# Binder design review: the edge strand of a plant disease resistance protein

The binder covers an exposed β-strand near the target's N-terminus, the loops at either end of it, and a largely hydrophobic patch running to a short neighboring helix. The target is a disease resistance protein from a plant of the 50 kb inversion clade, possibly just one domain of it, and the binder is an 85-residue miniprotein.

Target sequence: MTSLATLQIYFFRELKELPSDITKLTALSDLTISDCGKLECLPEQGLEGLSSLRKLFIHSCKSLGSLPDGVRHLTSLQSLTIGGCPMLKERCKQGTGEDWHKIAHVPHVYLI

Starting binder: MSSLIARLLSSSDDDEDEEEIRRRFKRPLKKNSLRLTYDDGSSLSMAIEDDMIYILLRSKKGTIKAKKSSLKFNFNIIDEILSSQ

The two are predicted to dock like this:
Amino acid sequence: MTSLATLQIYFFRELKELPSDITKLTALSDLTISDCGKLECLPEQGLEGLSSLRKLFIHSCKSLGSLPDGVRHLTSLQSLTIGGCPMLKERCKQGTGEDWHKIAHVPHVYLI
Amino acid sequence: MSSLIARLLSSSDDDEDEEEIRRRFKRPLKKNSLRLTYDDGSSLSMAIEDDMIYILLRSKKGTIKAKKSSLKFNFNIIDEILSSQ
């Protein structure tokens, strides 16, 4: 059986939210979302289903305001990169960010 | 392969379309684009440009290319792709 390993989403400039069906991708190891300037949220509970996710890359998604609580349950996550996302970068700062507790378990967090 | 992907691939068999699709995926991505890779090494690339959907499927069995009008489809392509996985 063939399973989806990586998913890259680029330049969906009118996309406001990701569908909750993303939770069905239990074998997904890498997720990239870039240049989705109107994307306002990630699925609140849907990210919990990404139990194999090792890399999450979010870049140039300027309308994303916060990480969903479900990120705290991504126990396989090894790398989180957030770039070109001013609101998320502030919320994810160690010590002061309101969302830091959701990612404190992630070994490598890159805010660029 | 999902029924959506099969439908998108089913009626495109024009040599001129194949060359256009090849040229489309040689350029930098600046438009609505998806790339999926699978644990067997196969991949699916999709791009939406000028009301057309361009599809490139690479697998061990070979490469399949398709070009379809996006104006004939009133759907969210991300929803359809994710629901088919």
């Amino acid at each position: 059986m063939t399973s989806l390993a990586t998913l890259q989403i680029y330049f969906f400039r009118e996309l406001k939210e990701l569908p909750s069906d993303i939770t069905k991708l239990t074998a997904l190891s890498d997720l990239t979302i870039s240049d989705c300037g109107k994307l306002e949220c990630l699925p609140e509970q849907g990210l919990e289903g990404l139990s194999s996710l090792r890399k999450l890359f979010i870049h140039s998604c300027k309308s994303l305001g916060s990480l969903p609580d479900g990120v705290r349950h991504l126990t396989s996550l090894q790398s989180l990169t957030i770039g070109g996302c001013p609101m998320l970068k502030e919320r994810c700062k160690q010590g002061t960010g309101e969302d830091w507790h959701k990612i404190a378990h992630v070994p490598h967090v890159y805010l660029i | 392969m999902s029924s959506l992907i099969a439908r998108l691939l089913s009626s495109s068999d024009d040599d001129e379309d194949e060359e256009e699709i090849r040229r489309r995926f040689k350029r930098p991505l600046k438009k609505n684009s998806l790339r999926l890779t699978y644990d067997d090494g196969s991949s699916l690339s999709m791009a939406i440009e000028d009301d057309m959907i361009y599809i490139l499927l690479r697998s061990k069995k070979g490469t399949i290319k398709a070009k379809k009008s996006s104006l004939k489809f009133n759907f969210n392509i991300i929803d359809e792709i994710l629901s088919s996985q």

All structures and binding effects here are computed predictions, and none is an experimental result.

At the start, the binder's first strand, Ser33 to Tyr38, pairs backbone to backbone with the target strand from Ala5 to Tyr10. The binder's third helix lies across target Phe12, Leu15, Pro19 and Ile22. Each mutant is made from, and compared with, the best design so far, called the current lead.

## 1. Serine 33 to aspartate and leucine 34 to methionine

These swaps in the binder's first strand are predicted to be deleterious. Asp33 keeps serine's backbone hydrogen bonding and contact with target Tyr10, but Met34 reaches target Leu7 instead of Ile9 and Phe12. The flexible methionine may fill leucine's space less well, although aspartate, a poor strand former, could also be responsible. The starting design remains the current lead.

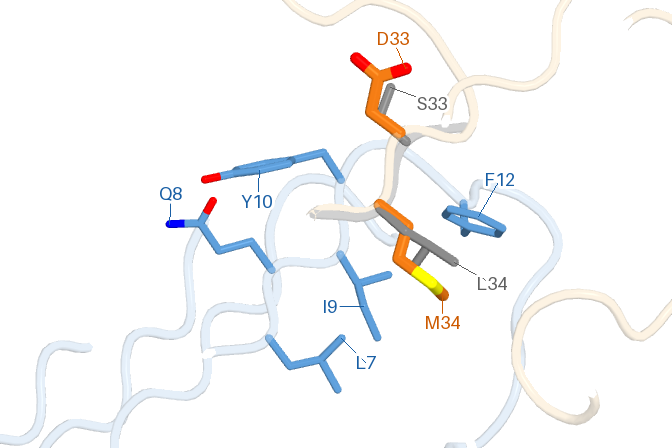
Serine 33 to aspartate and leucine 34 to methionine beside target Leu7, Ile9, Tyr10 and Phe12, with old side chains gray, new ones orange and target residues blue. These views use one predicted model apiece and draw its polar contacts as dashes; the text counts only contacts that most of the models share.

## 2. Leucine 82 to glutamate

Predicted affinity decreases sharply. In the binder's third helix, Leu82 rests against target Pro19 and Ile22, whereas the mutant cannot be placed reliably. Burying a carboxylate against these nonpolar residues is probably costly, and nearby target Asp21 may repel it.

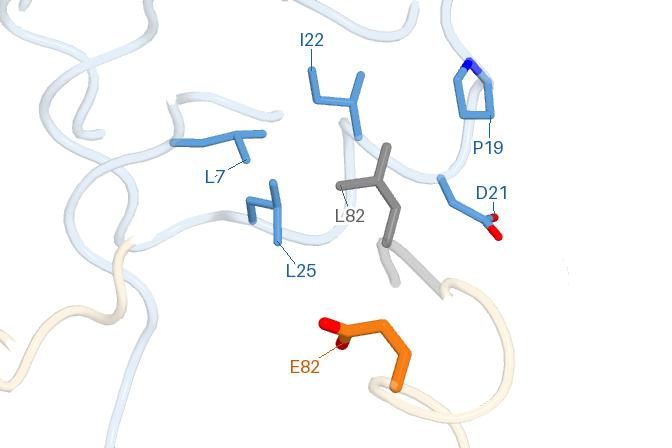
Leucine 82 to glutamate, overlaid on the earlier pose, near target Pro19, Asp21, Ile22 and Leu25.

## 3. Isoleucine 77 to arginine

The mutant ranks far lower. Ile77, in the same binder helix, touches the ring of target Phe12, while arginine finds no lasting partner. New contacts from binder Ile78 and Leu82 to target Ile9 and Leu7, respectively, do not compensate. Phe12 appears to favor compact hydrocarbon cover over a long, charged neighbor.

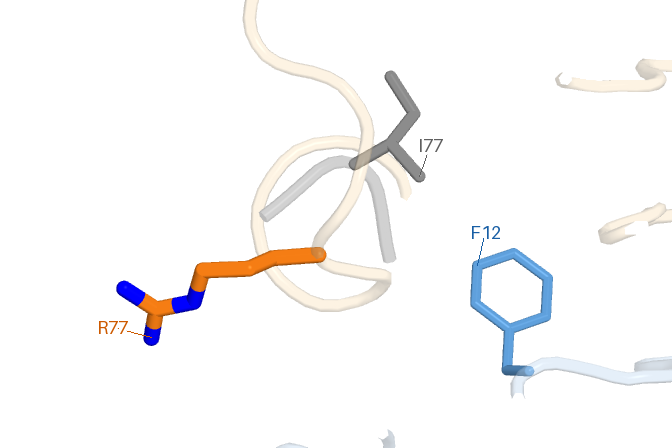
Isoleucine 77 to arginine beside target Phe12.

## 4. Lysine 30 to phenylalanine and asparagine 32 to phenylalanine

Together these binder loop swaps are predicted to be neutral. Position 30 loses its backbone hydrogen bond to target Arg13, and position 32 moves from target Phe12 to Tyr10. The new aromatic contact may offset the losses, or this loop may simply be tolerant. Neither swap is kept.

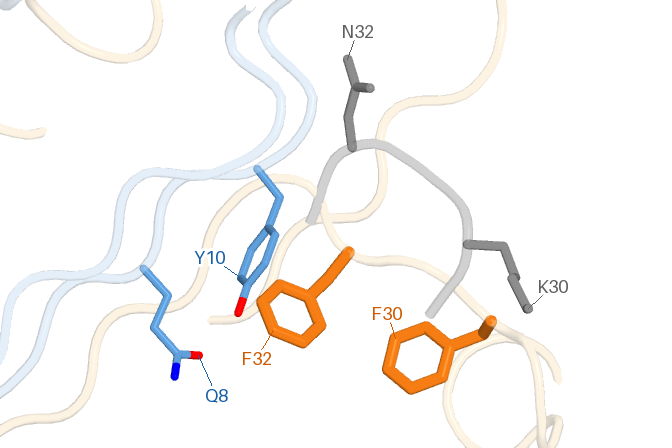
Lysine 30 and asparagine 32 to phenylalanine near target Gln8 and Tyr10, with the old binder overlaid on the new pose.

## 5. Leucine 82 to phenylalanine

Predicted affinity is lower. The ring keeps leucine's contacts with target Pro19 and Ile22 and adds Leu7, Asp21 and Leu25, while binder Asp79 loses touch with Pro19. Its bulk may displace the helix slightly, so touching more of the target need not mean a better fit.

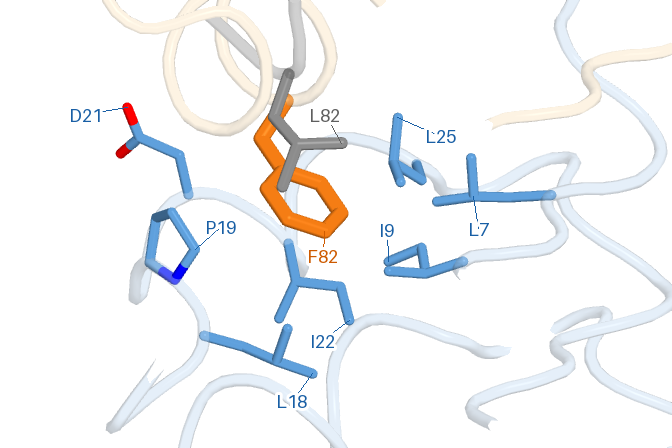
Leucine 82 to phenylalanine among target Leu7, Pro19, Asp21, Ile22 and Leu25.

## 6. Leucine 34 to proline

This swap is predicted to be strongly deleterious. Binder Leu34 contacts target Ile9 and Phe12, and with proline there no dependable complex emerges. Proline lacks an amide hydrogen and restricts the backbone, so it probably distorts the pairing strand as well as removing leucine's reach.

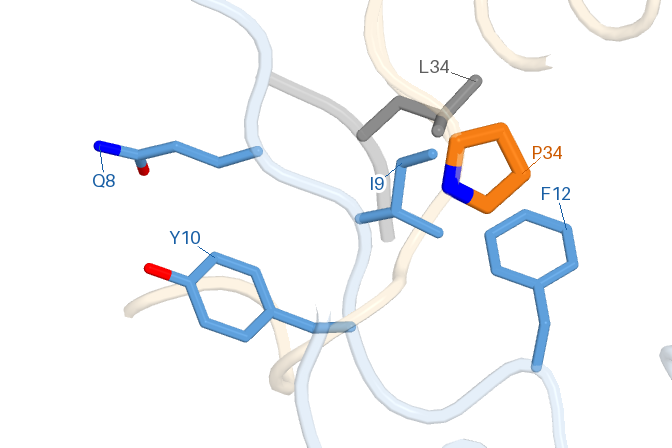
Leucine 34 to proline, overlaid on the earlier pose, beside target Gln8, Ile9, Tyr10 and Phe12.

## 7. Tyrosine 38 to phenylalanine and glutamine 85 to serine

The pair scores below the current lead. At the end of the binder's first strand, Phe38 keeps tyrosine's contacts with target Thr2 and Leu4 but loses Ser3. At the binder's C-terminus, Gln85 reaches target Leu4 and Leu25, whereas serine only grazes Leu25. Both swaps trim the same end of the interface, and either could explain the decline.

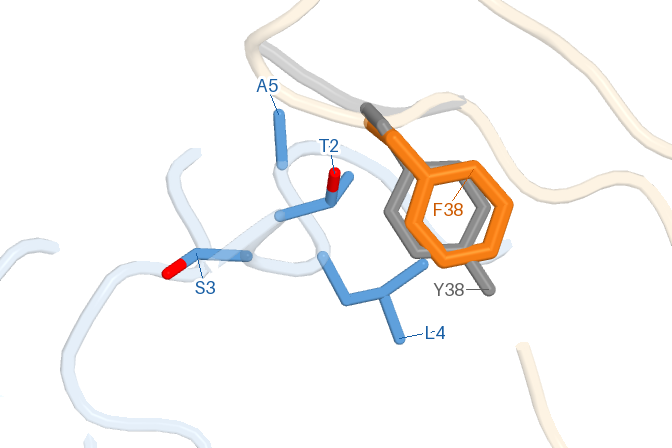
Tyrosine 38 to phenylalanine beside target Thr2, Ser3, Leu4 and Ala5.

## 8. Phenylalanine 25 to alanine and leucine 34 to isoleucine

Predicted affinity falls steeply. The mutant has no trustworthy placement to compare with Leu34's fit against target Ile9 and Phe12. Phe25, in the binder's second helix, makes no consistent target contact but may support the fold. Isoleucine branches nearer the backbone than leucine and may fit differently. The two effects cannot be separated.

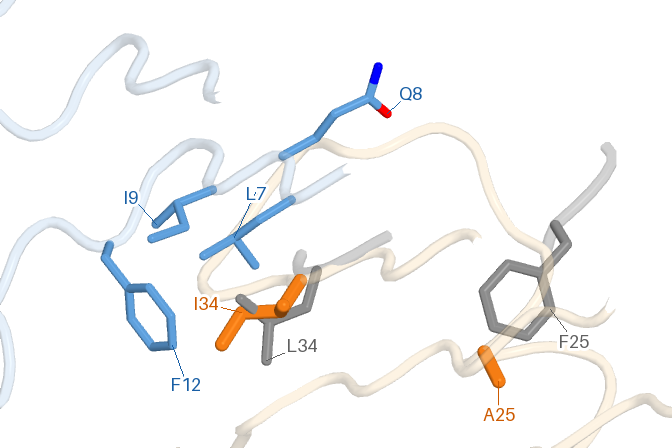
Phenylalanine 25 to alanine and leucine 34 to isoleucine, with target Leu7, Gln8, Ile9 and Phe12.

## 9. Aspartate 40 to glutamate

This mutant scores far below the current lead. Asp40, in the loop after the binder's first strand, lies against target Thr2. Glutamate holds no such contact, and the binder docks differently. The charge is unchanged, so aspartate's shorter side chain may help shape the turn, though the contacts alone do not explain so large an effect.

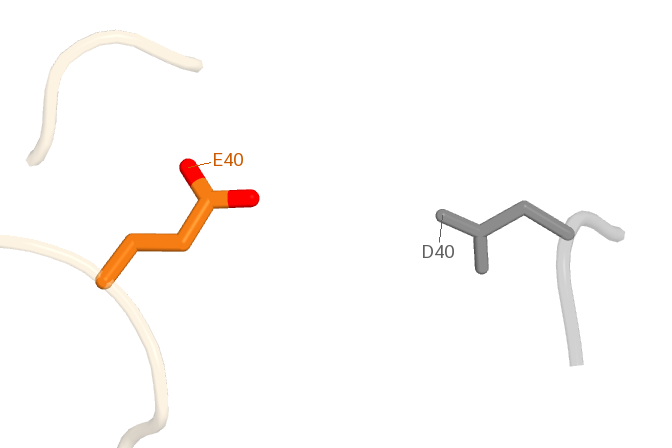
Aspartate 40 to glutamate, with the old binder overlaid on the new pose and no target residue close enough to draw.

## 10. Leucine 29 to proline and aspartate 39 to lysine

These swaps, in the loops flanking the binder's first strand, are predicted to be beneficial. Pro29 retains leucine's contact with target Tyr10 and adds Phe11. Asp39 sits against target Thr2 and Ser3. Lys39 preserves the backbone pairing with Ser3, extends to target Ala5 and Ala27, and hydrogen-bonds to Ala27's backbone.

The backbones of binder residues 39 and 40 now bond to target Thr2. Binder Asn32 gains a backbone bond to target Phe11, although mutants 1 and 7 also have it, and binder Lys30 loses its bond to target Arg13. Proline may steady one loop while lysine anchors the other, but neither can be credited alone. Both enter the current lead.

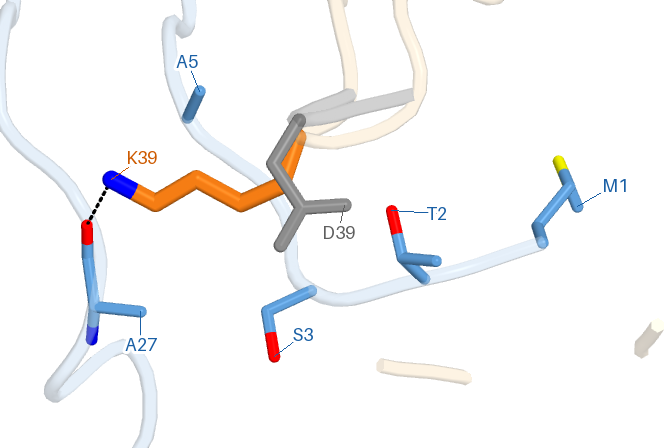
Aspartate 39 to lysine beside target Thr2, Ser3, Ala5 and Ala27.

## 11. Isoleucine 78 to threonine

Predicted affinity is much lower. From the binder's third helix, Ile78 spans target Phe12, Leu15 and Pro19, while threonine reaches only Pro19. Binder Leu34 also loses target Ile9 and Phe12. A smaller, more polar side chain seems to loosen the hydrophobic cluster shared by helix and strand.

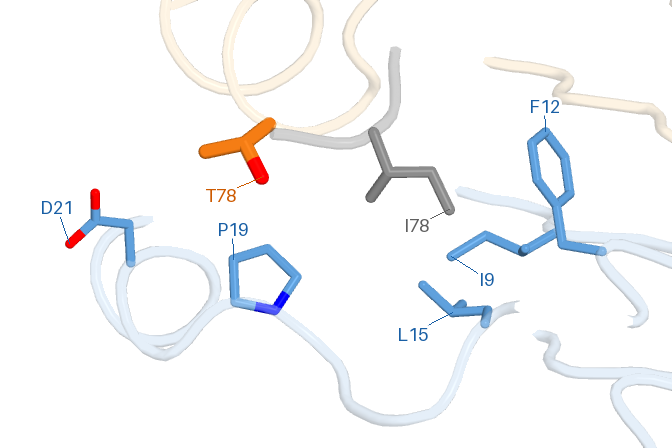
Isoleucine 78 to threonine near target Ile9, Phe12, Leu15 and Pro19.

## 12. Tyrosine 38 to leucine

The swap ranks far below the current lead. Binder Tyr38 now covers target Met1, Ser3 and Leu4, and leucine retains only Leu4. Farther along, binder Leu34 shifts from target Ile9 and Phe12 to Leu7. The broad ring may hold the target's N-terminus and help seat the whole strand.

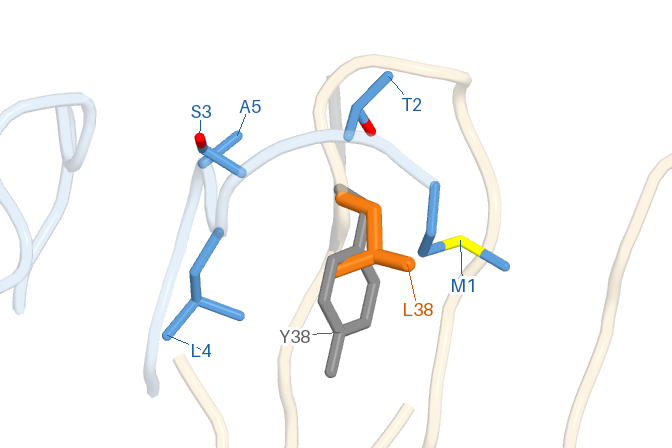
Tyrosine 38 to leucine beside target Met1, Thr2, Ser3 and Leu4.

## 13. Asparagine 32 to histidine and leucine 36 to methionine

Predicted affinity decreases. In the binder loop, His32 still touches target Phe12 but lacks asparagine's backbone bond to Phe11, and binder Ser33 loses its packing with target Tyr10. In the strand, Met36 meets target Leu4 and Leu7 just as leucine does. The visible losses lie mostly near the loop, but methionine may contribute.

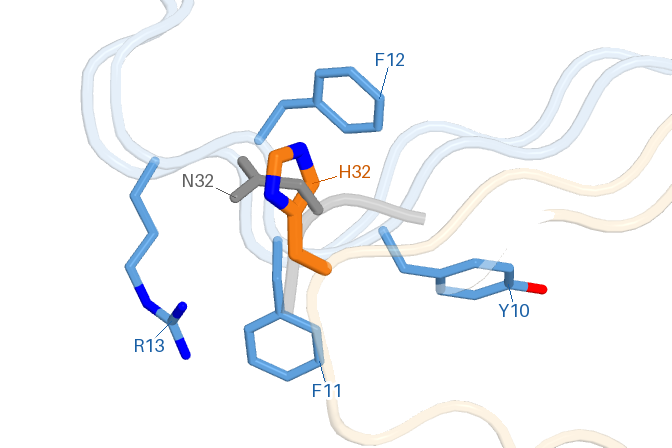
Asparagine 32 to histidine beside target Tyr10, Phe11, Phe12 and Arg13.

## 14. Asparagine 32 to tryptophan and serine 42 to valine

The combination is predicted to be highly deleterious. Trp32 gives up asparagine's hold on target Phe11 and Phe12 and only brushes Tyr10, which loses its packing with binder Pro29 and Ser33. In the binder's second strand, Val42 drops serine's faint contact with target Met1. Tryptophan may disturb the loop, but bulk alone is a doubtful explanation, since mutant 4 tolerates phenylalanine here.

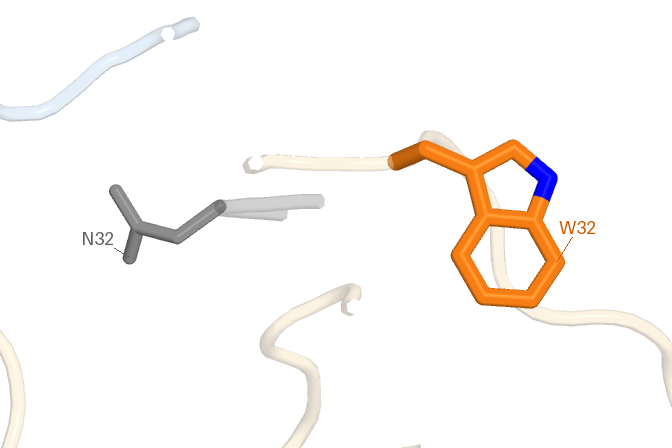
Asparagine 32 to tryptophan, with the old binder overlaid on the new pose and no target residue near enough to show.

## 15. Arginine 35 to lysine and leucine 36 to phenylalanine

This mutant of the binder's first strand ranks lower. Lys35 keeps the backbone pairing with target Gln8 but loses arginine's contact with Tyr10. Phe36, like leucine, meets target Leu4 and Leu7. Binder Ile78 and Leu82 lose target Leu15 and Pro19, respectively, and binder Asp79 approaches the like-charged target Asp21. The larger ring may nudge the helix, though the lysine could matter too.

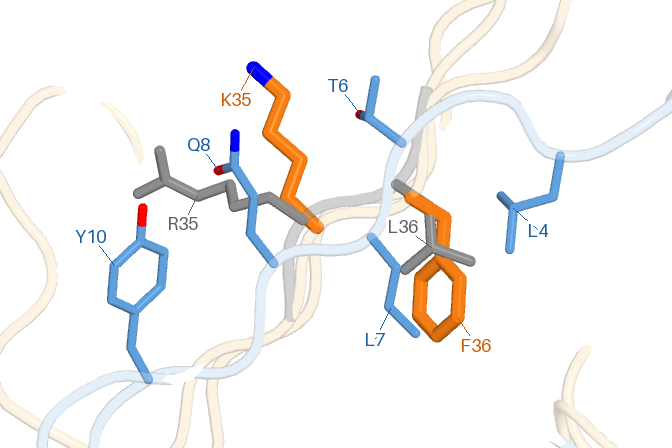
Arginine 35 to lysine and leucine 36 to phenylalanine beside target Leu4, Leu7, Gln8 and Tyr10.

## 16. Leucine 82 to isoleucine

Predicted affinity is about the same. Binder Leu82 touches target Pro19 and Ile22, yet isoleucine shows no consistent target contact, so the contacts do not explain the tie. Given mutants 2 and 5, a medium-sized aliphatic side chain seems to suit this position. The current lead keeps leucine.

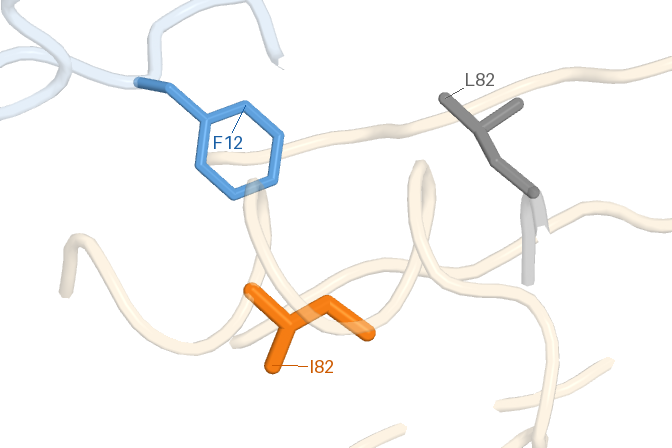
Leucine 82 to isoleucine, with the old binder overlaid on the new pose and target Phe12 shown.

## 17. Leucine 57 to tyrosine

Predicted affinity increases. Leu57, in the binder's third strand, touches target Met1, whereas tyrosine has no lasting target contact. Binder Lys30 regains its backbone bond to target Arg13 and binder Leu82 adds target Leu25, while binder Lys39 loses its bond to target Thr2. The benefit is probably indirect, perhaps because tyrosine steadies the binder's sheet. The swap joins the current lead.

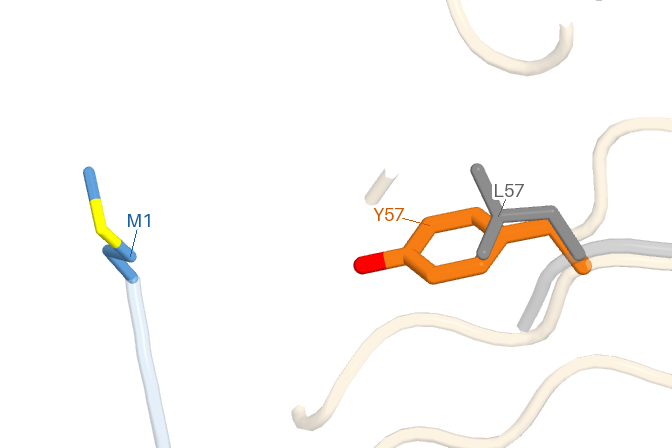
Leucine 57 to tyrosine near target Met1.

## 18. Leucine 36 to glutamate and lysine 39 to glutamate

The mutant scores far below the current lead. Its position on the target is uncertain. Binder Leu36 normally faces target Leu4 and Leu7, a poor setting for a charge, and glutamate at 39 cannot donate lysine's hydrogen bond to the backbone of target Ala27. The starting design accommodates an acid at 39, which points toward position 36 without isolating it.

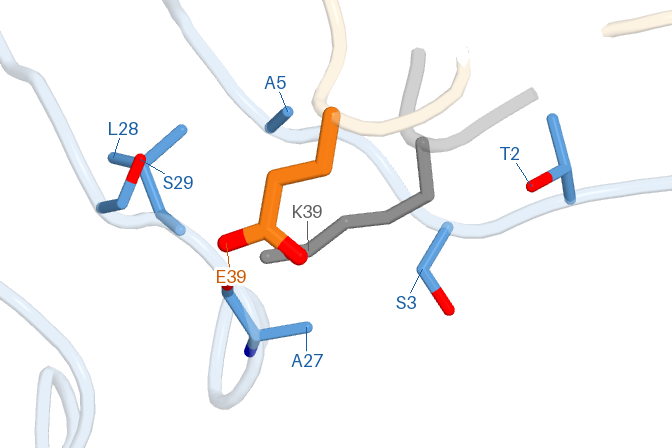
Lysine 39 to glutamate, overlaid on the earlier pose, near target Thr2, Ser3, Ala5 and Ala27.

## 19. Aspartate 40 to leucine and isoleucine 78 to tryptophan

Predicted affinity drops greatly. No convincing bound arrangement is found. The swaps replace binder Asp40, which meets target Thr2, and binder Ile78, which fits among target Phe12, Leu15 and Pro19. Leucine may upset the turn and tryptophan may overfill the patch. Both positions are sensitive in single mutants, so either could be responsible.

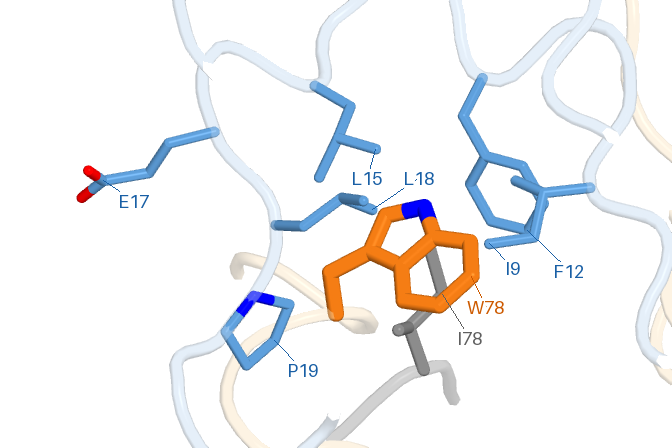
Isoleucine 78 to tryptophan, overlaid on the earlier pose, near target Ile9, Phe12, Leu15 and Pro19.

## What the predictions favor

The best design is mutant 17, carrying leucine 29 to proline, aspartate 39 to lysine and leucine 57 to tyrosine. It ranks far above the start, and its interface is predicted with confidence.

Final binder: MSSLIARLLSSSDDDEDEEEIRRRFKRPPKKNSLRLTYKDGSSLSMAIEDDMIYILYRSKKGTIKAKKSSLKFNFNIIDEILSSQ

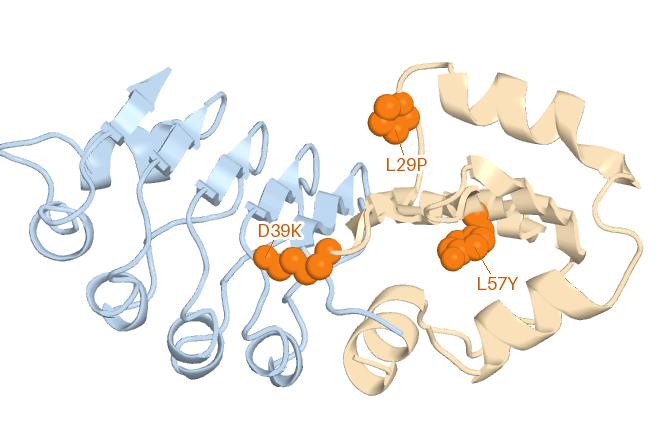
The final complex, with the target pale blue, the binder pale orange and side chains that differ from the start as orange spheres.

The predictions favor an unbroken binder strand paired with target Ala5 to Tyr10. On it, Leu34 meets target Ile9 and Phe12, Leu36 meets Leu4 and Leu7, and Tyr38 covers the target's N-terminus, though the case for Leu36 rests on combined swaps. The binder helix does best with medium-sized aliphatic side chains: isoleucine at 77 and 78 around target Phe12, and leucine at 82 by target Pro19 and Ile22, with isoleucine there ranking about equally.

At the margins, the favored binder residues are a short Asp40 beside target Thr2, Asn32 beside Phe11 and Phe12, and the pair of Pro29 against Tyr10 and Phe11 with Lys39 reaching the Ala27 backbone. Binder Tyr57 appears to help indirectly. The changes to avoid are proline in the pairing strand, charged or polar groups against the hydrophobic patch, a smaller side chain at binder position 38, and aromatic bulk where leucine or isoleucine already fits that patch.